# Exploring a minibinder interface, mutation by mutation

The target is a bacterial Activator of Hsp90 ATPase 1 family protein.

Target sequence: MNGFTIKKSIHIHAKPEAVFDALTRSEDIVKYFPLKRVTSEWNEGSEILLTGENNGNEFRDYGVILNLSRPGRFRYSYWSDNHGTERTPENHLTIDYRLSPEPDGTRLDLEQNNLRSEEMATWMDAIWDALLDSLKAFVEQRT

Starting binder sequence: MFWNFSVKMIKKILRKIIKKKAPREQIVALLDQLIEKGVSVEEADEFLYKIEKDQANGELTEEKIDEYLEELLKNVEQ

Here is the predicted structure of the unmutated complex.
């Protein structure tokens, strides 16, 4: 199945370790992303469960951590019970954060793969702008 | 996927999807969240009307999108 890919880059005025830690601490993620809960043992190969709510309805993203290399990379695959698809390998999406040092901060490169349609990709692209802005503000406030 | 976005996130998402001429349903979904956060139904309806009118006439500029968003959110972001 041909999927759509989103790629984004931002500069965060904080060290890569600070950005990585904000991306990989369950208690931090829920402060800047609109999620209720993130549960994981935080090892490569561990499950990661992300729970959200909209209009009183919970949804869950069921994932596996693929790369967890502090401070440079956090990558996971997931399937969401709100996607309307069967939970098969073909229907899993991947989110990949890559962090590189830059003058006065960190370059964060985001890639999300295997989106099902151009319409969904356009929707998610706009959402990622808002999500990355929130992450950037969160990290920069504490440093 | 329908996250419960903050007002700040909704503003940023609306600005971008309107510039990309997103389907009405996406805009309405975000306006519904704003109504739950204190925007009146009348304010949301007026916003949608202005956006759609100016899109249909080829008159919707980035400046107008920002103006309409500012008006929509005047009582929620202050």
């Amino acid at each position: 199945m041909n999927g759509f890919t989103i790629k984004k880059s931002i500069h965060i005025h904080a060290k890569p370790e600070a950005v990585f830690d904000a991306l990989t601490r369950s208690e931090d993620i829920v402060k800047y992303f609109p999620l209720k809960r993130v549960t994981s043992e935080w090892n490569e190969g561990s499950e990661i469960l992300l729970t959200g709510e909209n209009n009183g309805n919970e949804f869950r993203d069921y994932g596996v951590i693929l790369n967890l290399s502090r401070p440079g990379r956090f990558r996971y695959s997931y399937w969401s019970d709100n996607h309307g698809t069967e939970r098969t390998p073909e229907n899993h999406l991947t989110i990949d954060y890559r962090l590189s040092p830059e003058p006065d901060g960190t370059r964060l490169d985001l890639e999300q793969n295997n989106l099902r349609s151009e319409e969904m990709a356009t929707w998610m692209d706009a959402i990622w702008d808002a999500l990355l802005d929130s992450l950037k503000a969160f990290v920069e406030q504490r440093t | 996927m329908f996250w419960n976005f903050s007002v700040k996130m909704i503003k940023k998402i609306l600005r971008k999807i309107i510039k990309k001429k997103a389907p009405r349903e996406q805009i309405v979904a975000l306006l519904d969240q704003l109504i739950e956060k204190g925007v009146s139904v009348e304010e949301a309806d007026e916003f949608l009307y202005k956006i759609e009118k100016d899109q249909a006439n080829g008159e919707l500029t980035e400046e107008k999108i920002d103006e309409y968003l500012e008006e929509l959110l005047k009582n929620v972001e202050q």

All the structures and effects on binding described here come from computational prediction, and none has been measured in a laboratory.

## K12->E and E36->R

What happens when K12->E and E36->R reverse a charge in each of the binder's first two helices? The mutant ranks far lower than the starting design, which remains the current lead.

Binder K12 forms a salt bridge with target D133 and lies against D129 and A130, while binder E36 only grazes target N55. The mutant cannot be placed reliably. A glutamate facing those aspartates is plausibly repelled, though either mutation could contribute.

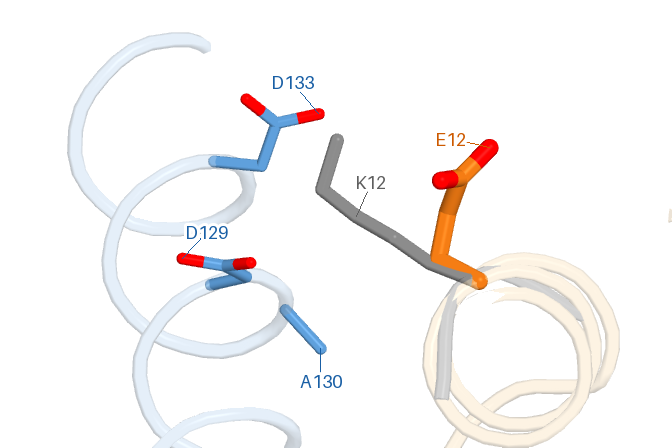
K12->E is overlaid on the earlier pose, with the old side chain gray, the new one orange and target D129, A130 and D133 blue. Here and below, any dashes link polar atoms that lie close in one sampled model; the text goes by what most predictions agree on, which may be fewer bonds.

## K16->E

How does a single charge reversal in helix 1, K16->E, fare? It is predicted to destabilize the complex and is dropped.

Although it sits near the like charge of target K8, the lysine forms salt bridges with target D125 and D129. Glutamate gives these up and puts negative charge beside D129, suggesting that the aspartates decide which charge suits this spot.

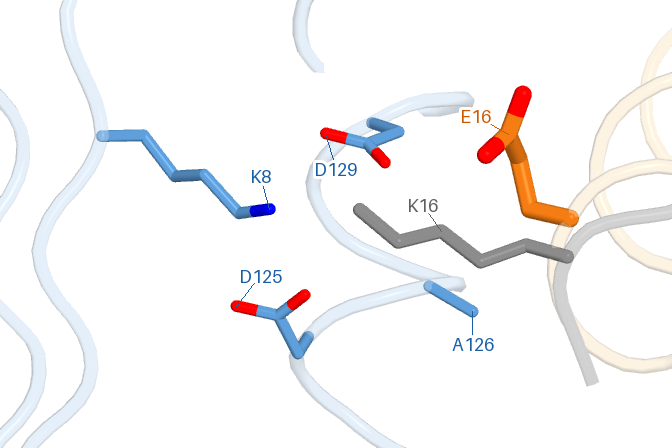
K16->E is shown with target K8, D125, A126 and D129.

## Q33->K

What does Q33->K, which adds a positive charge to helix 2, do? The mutant is far inferior by the score, so glutamine stays.

The glutamine brushes target N54, and the lysine brushes N55 instead. Such faint contacts do not explain so large a loss.

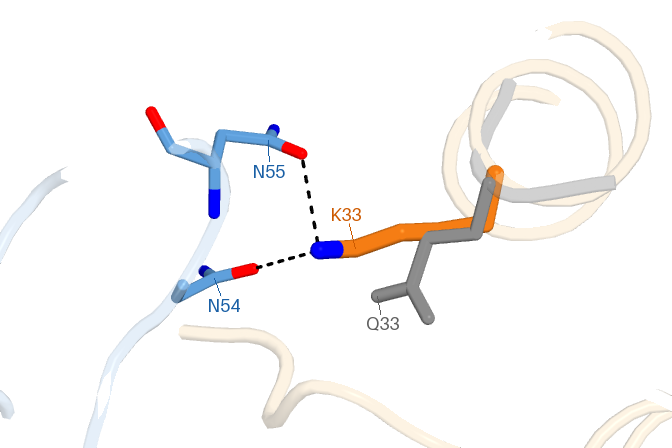
Q33->K appears beside target N54 and N55.

## M1->L and Q26->I

Do the branched hydrophobic side chains of M1->L, in the N-terminal loop, and Q26->I, in helix 2, suit the target? Predicted affinity falls, and neither is kept.

Binder M1 rests against target N82, whereas leucine only skims W123 and M124. Position 26 still meets target W123, but binder L30 loses that ring, and binder K12 loses its packing with target A130 and D133. This wider loosening may explain the result, without singling out either mutation.

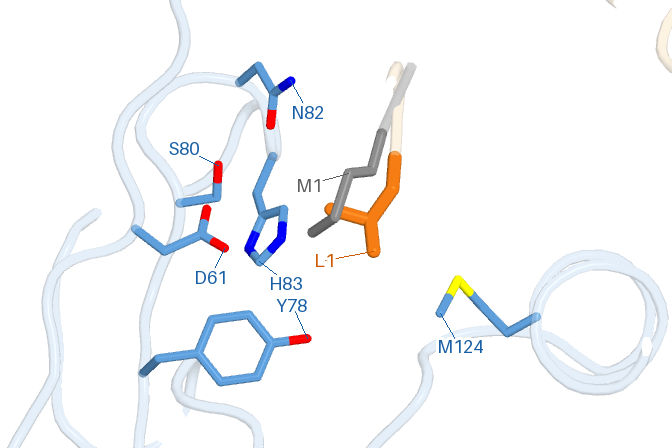
M1->L is shown among target residues including D61, Y78, N82 and M124.

## F5->Y

What comes of adding a hydroxyl to the binder's loop with F5->Y? The mutant ranks lower and is set aside.

Both rings lie against target P34 and I127, and binder W3 even gains contact with target F33. The contacts leave the loss unexplained, although a polar hydroxyl may be costly in these nonpolar surroundings.

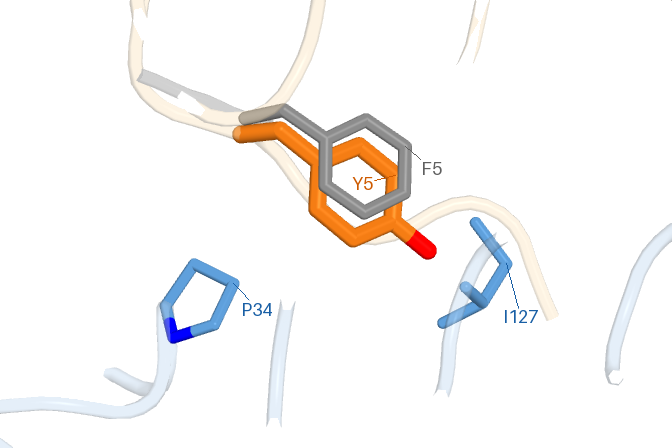
F5->Y is drawn with target P34 and I127.

## P23->Y and E36->Y

How does the binder respond to P23->Y, in the loop between its first two helices, together with E36->Y? Predicted affinity is essentially unchanged, and the starting design remains the current lead.

Both positions go from glancing to fuller contact, binder Y23 with target E119 and T122, and binder Y36 with target N55. Binder N4 also gains a backbone hydrogen bond to target E53. However, binder E25 approaches the like charge of E119, and binder K12 loses packing with target D133, so gains and costs may cancel.

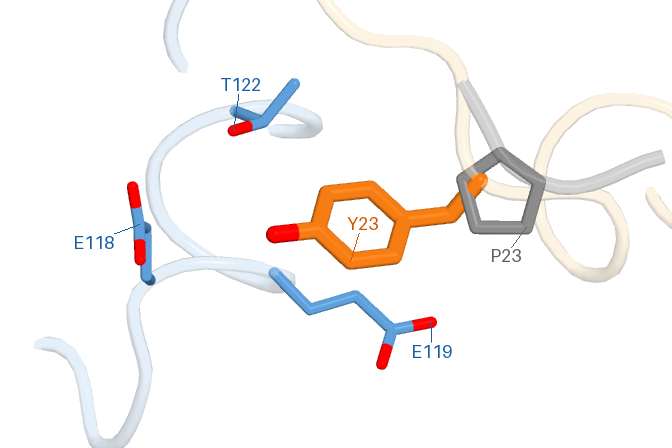
P23->Y is shown near target E118, E119 and T122.

## M9->I and Q26->N

What follows from M9->I in helix 1 and Q26->N in helix 2? The pair is predicted to destabilize the complex greatly and is discarded.

In the current lead, M9 touches target P34 and A130, and Q26 touches target W123. The shorter replacements might fit these surfaces poorly, but the mutant's placement is too uncertain to tell.

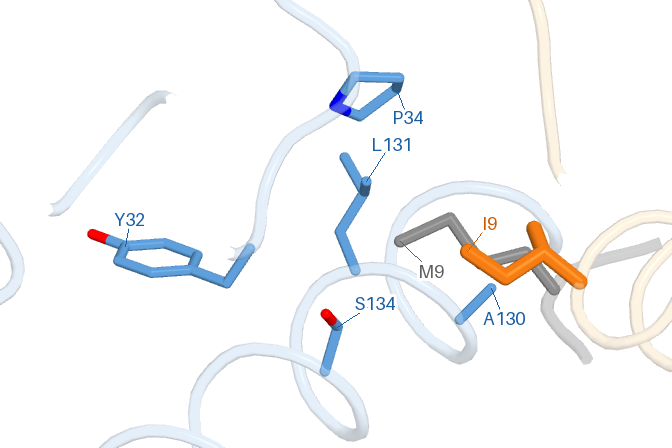
M9->I appears with target Y32, P34, A130, L131 and S134.

## F2->N and E36->Q

What is the effect of introducing amides with F2->N in the N-terminal loop and E36->Q in helix 2? Predicted affinity rises, and this mutant becomes the current lead.

Position 2 keeps its backbone hydrogen bond to target N54 while exchanging contact with W123 for the polar N82. Binder Q36 settles against target N55. Nearby, binder M1 reaches target I127, and binder W3 gains contact with target F33 and a hydrogen bond to D61. The loop seems better seated, although the credit cannot be divided between the mutations.

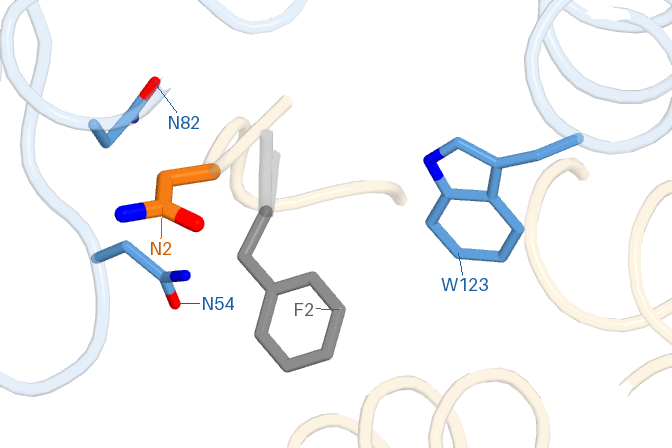
F2->N is shown with target N54, N82 and W123.

## K16->H and Q33->V

Where do K16->H in helix 1 and Q33->V in helix 2 leave the design? It ranks far lower, so the current lead stands.

No dependable binding arrangement emerges. Histidine is shorter than lysine and mostly neutral, so it probably cannot maintain the salt bridges to target D125 and D129. Valine, a poor helix former, replaces a glutamine that lightly touches target N54 and may add to the loss.

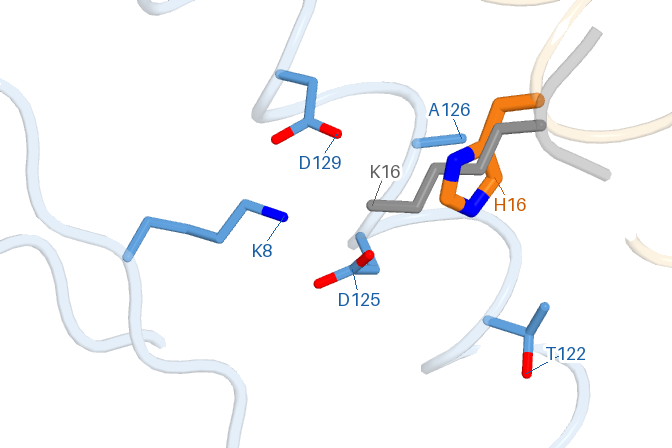
K16->H is drawn among target K8, T122, D125, A126 and D129.

## M9->W

How does a large aromatic side chain fare in helix 1, with M9->W? Predicted affinity falls sharply, and methionine is retained.

Tryptophan keeps methionine's contacts with target P34, A130 and L131 and adds F33 and S134, but the binder shifts. Despite some new contacts elsewhere, binder N2 loses its hydrogen bond to target N54, binder M1 leaves target I127, and binder W3 leaves F33. The added bulk appears to unseat the loop.

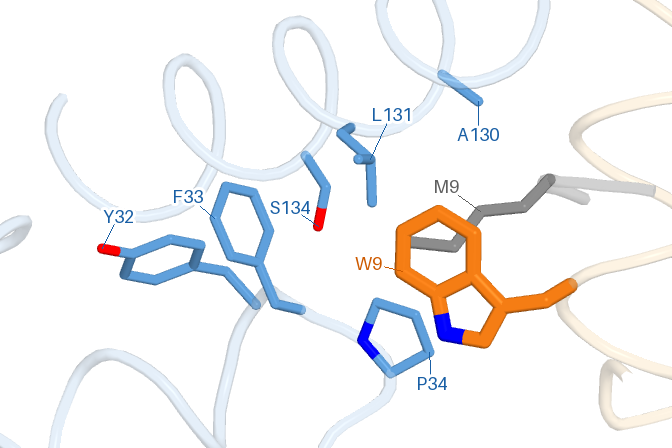
M9->W is shown with target residues including F33, P34, A130, L131 and S134.

## I17->F

What about an aromatic ring farther along helix 1, through I17->F? The mutant is inferior by the score and is not carried forward.

Isoleucine contacts target W123, and phenylalanine extends to A126 and I127 as well. Binder K20, A22 and P23 gain contact with W123, but binder L30 loses it and binder I13 loses A126. The ring may win its contacts at the expense of neighbours that fit better.

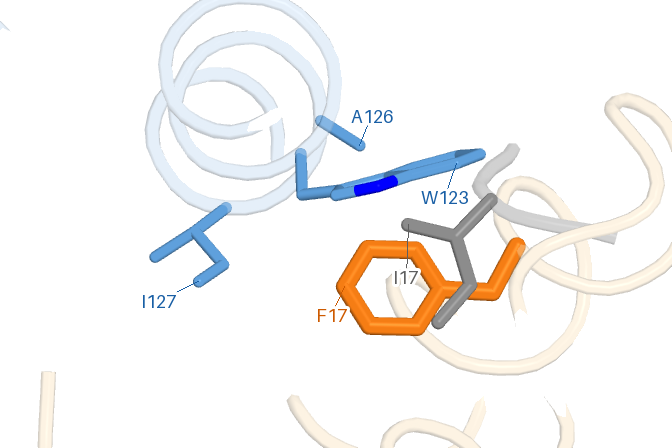
I17->F appears beside target W123, A126 and I127.

## N2->I and K16->Y

What results from combining N2->I in the loop with K16->Y in helix 1? The pair is predicted to destabilize the complex severely and is dropped.

The mutant has no trustworthy pose from which to read contacts. Tyrosine lacks the charge that pairs with target D125 and D129, and isoleucine removes an amide next to target N82. Either could matter.

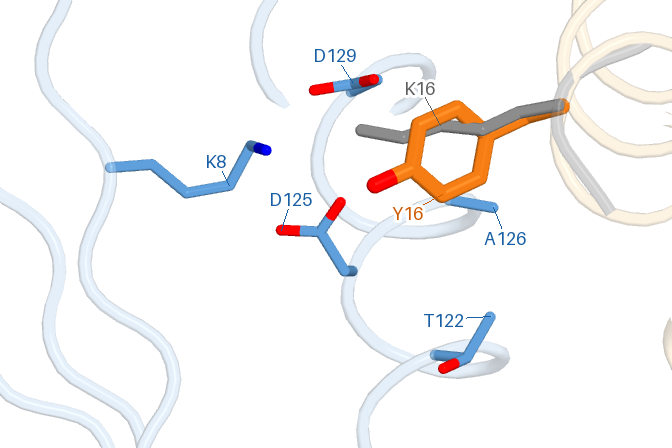
K16->Y is superimposed on the earlier pose, near target K8, T122, D125, A126 and D129.

## M9->E

Does an acidic side chain suit helix 1 when introduced by M9->E? The mutant ranks lower, leaving the current lead in place.

Glutamate keeps contact with target A130 and makes a hydrogen bond to S134, but gives up methionine's contacts with P34 and L131. The new bond apparently does not repay the lost hydrophobic packing.

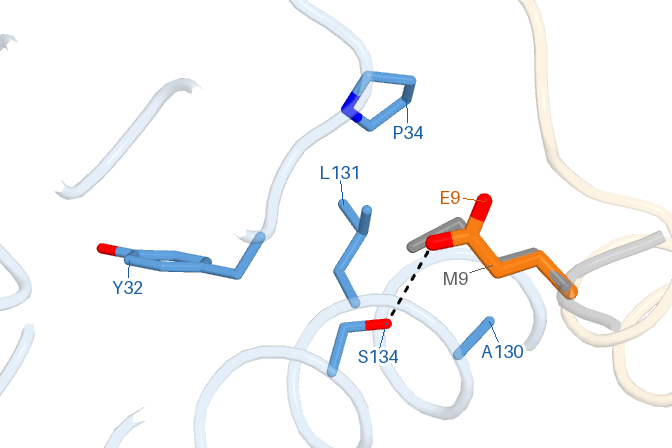
M9->E is drawn with target Y32, P34, A130, L131 and S134.

## L30->H

What changes when L30->H places a polar ring in helix 2? The mutation is predicted to stabilize the complex and joins the current lead.

Leucine simply leans against target W123. Histidine preserves that contact and adds a hydrogen bond to the same residue, while binder A29 also comes against it. The likely benefit is a polar interaction gained without sacrificing packing.

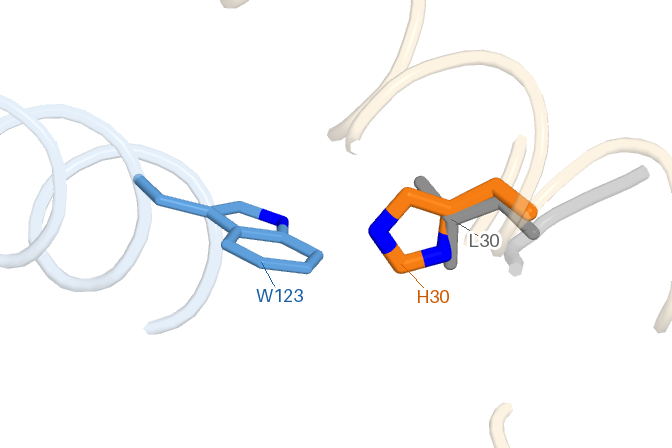
L30->H is shown next to target W123.

## N2->K and Q33->K

How do added lysines fare, with N2->K in the loop and Q33->K in helix 2? The mutant is far inferior by the score, and both are discarded.

Both original residues lie by target N54, but the mutant's position on the target is unresolved. Q33->K alone is strongly unfavorable in the starting design and may be enough here, which leaves the effect of N2->K unknown.

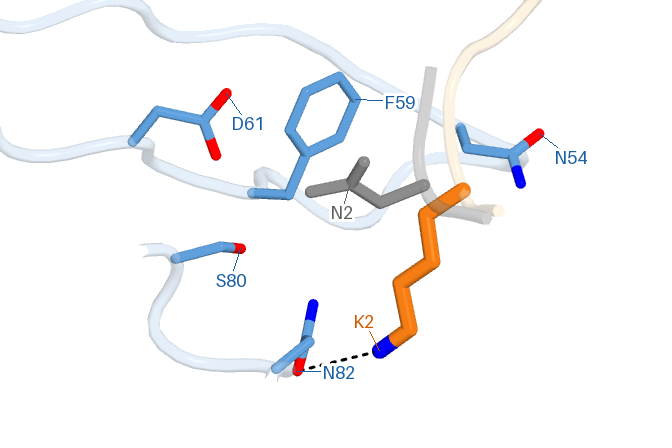
N2->K appears among target N54, F59, D61, S80 and N82.

## N2->F and W3->E

What happens when adjacent loop residues change through N2->F and W3->E? Predicted affinity falls steeply, so the current lead is unchanged.

Binder W3 nestles among target F33, P34, L35, F59 and L131 and hydrogen bonds to D61. Glutamate abandons this hydrophobic pocket and merely grazes E53 and N54. Binder F2 moves against P34 and L35, losing the backbone bond to N54. Since the starting design accommodates F2, losing tryptophan is probably the larger cost, though it is not tested alone.

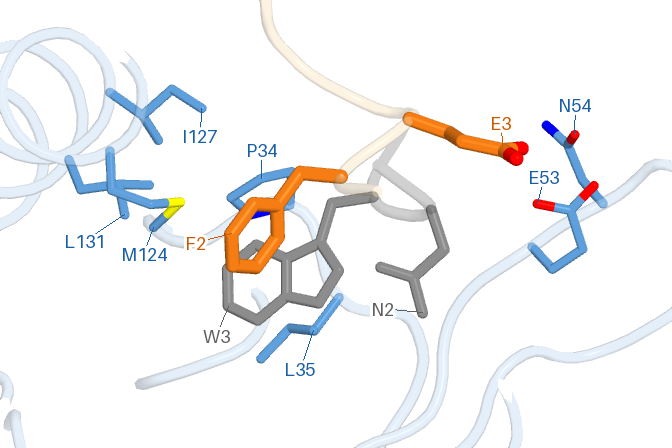
W3->E and N2->F are shown with target residues including P34, L35, E53, N54 and L131.

## I18->V and Q26->F

What do I18->V in helix 1 and Q26->F in helix 2 do together? The mutant ranks higher and becomes the current lead.

Neither residue at position 18 makes lasting contact with the target. Binder F26 keeps glutamine's contact with target W123 and also reaches E119. Binder K12 gains packing with target D129 and D133, while binder A29 leaves W123. An aromatic partner for W123 is a plausible explanation, but an indirect effect of valine cannot be excluded.

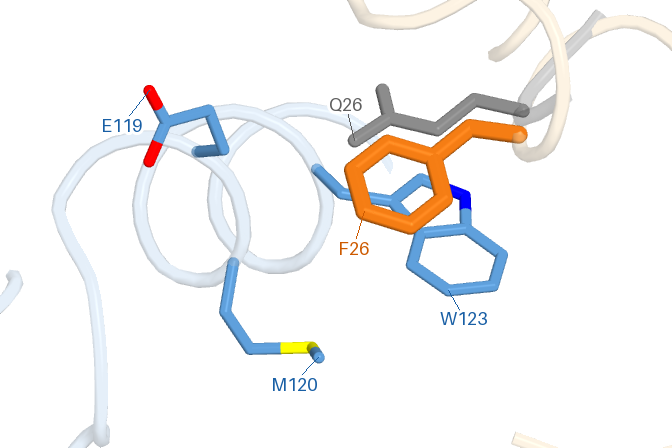
Q26->F is drawn with target E119, M120 and W123.

## F26->W

How does enlarging that ring with F26->W affect the design? It ranks far lower, and phenylalanine stays.

Tryptophan still meets target W123 but loses E119, as does binder P23. Binder K12 loses packing with target D129 and D133, although binder K16 gains it with D129. The larger ring seems to disturb the fit well beyond its own site.

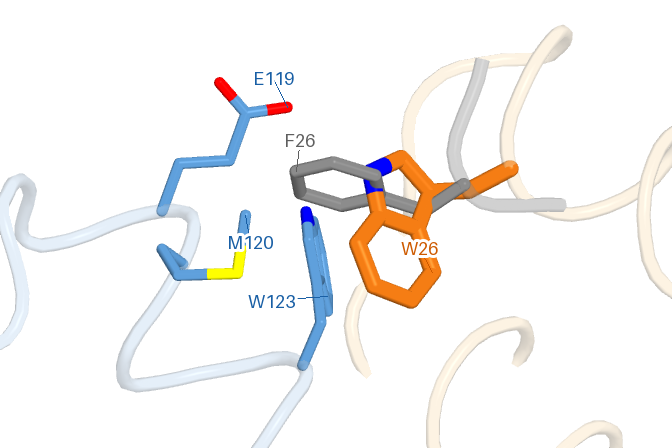
F26->W appears beside target E119, M120 and W123.

## M1->I and Q36->N

What is the outcome of M1->I at the N-terminus with Q36->N in helix 2? The pair is predicted to destabilize the complex strongly, and neither is adopted.

Binder M1 lies against target M124 and I127, and binder Q36 against target N55. Both replacements have less reach and might miss these partners, but the mutant has no reliable pose to confirm this.

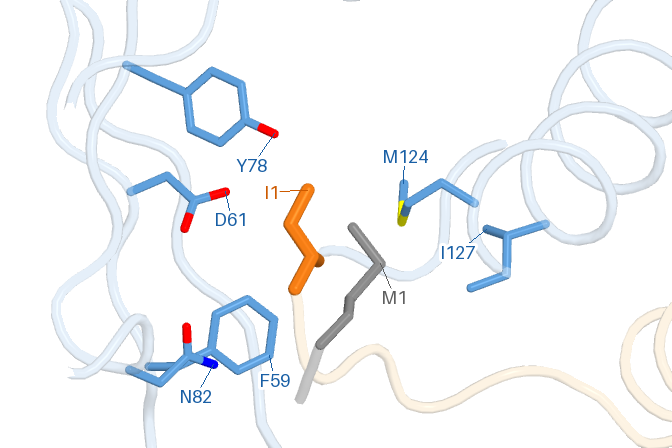
M1->I is shown among target F59, D61, Y78, N82, M124 and I127.

## What the target wants from a binder

The best design carries F2->N, I18->V, Q26->F, L30->H and E36->Q. It ranks far higher than the start, and its interface is predicted with confidence.

Final binder sequence: MNWNFSVKMIKKILRKIVKKKAPREFIVAHLDQLIQKGVSVEEADEFLYKIEKDQANGELTEEKIDEYLEELLKNVEQ

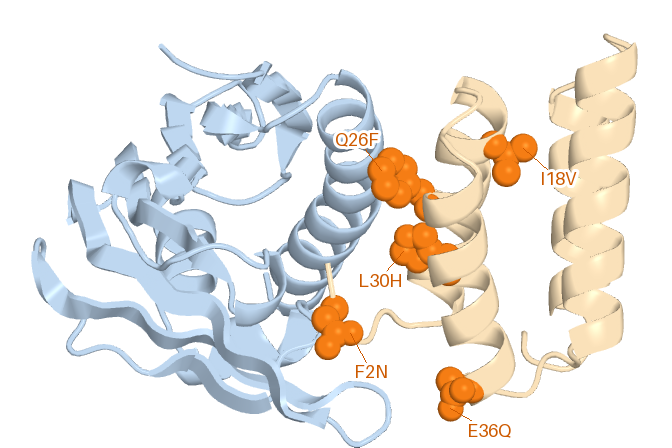
The whole final complex is shown with the target pale blue, the binder pale orange and the side chains that differ from the start as orange spheres.

The predictions favor an N-terminal loop anchored by binder W3, which fills a hydrophobic pocket and hydrogen bonds to target D61. Around it, they favor nonpolar binder residues M1, F5, M9 and I13 over the surface formed by target P34, M124, I127, A130 and L131. The amides of binder N2 and Q36 are favored as a pair, beside target N54 and N55.

Along helix 1, the preferred designs keep K12 and K16 opposite target D125, D129 and D133. Around target W123, they use binder I17, a phenylalanine at 26 and a hydrogen-bonding histidine at 30. They also retain binder Q33, for reasons its contacts do not reveal.

The predictions disfavor negative charge facing the aspartate patch, polar replacements in the hydrophobic group at binder positions 3, 5 and 9, and excess bulk, such as tryptophan at 9 or 26 or phenylalanine at 17. An added contact is worth judging by what it does to the rest of the modelled interface.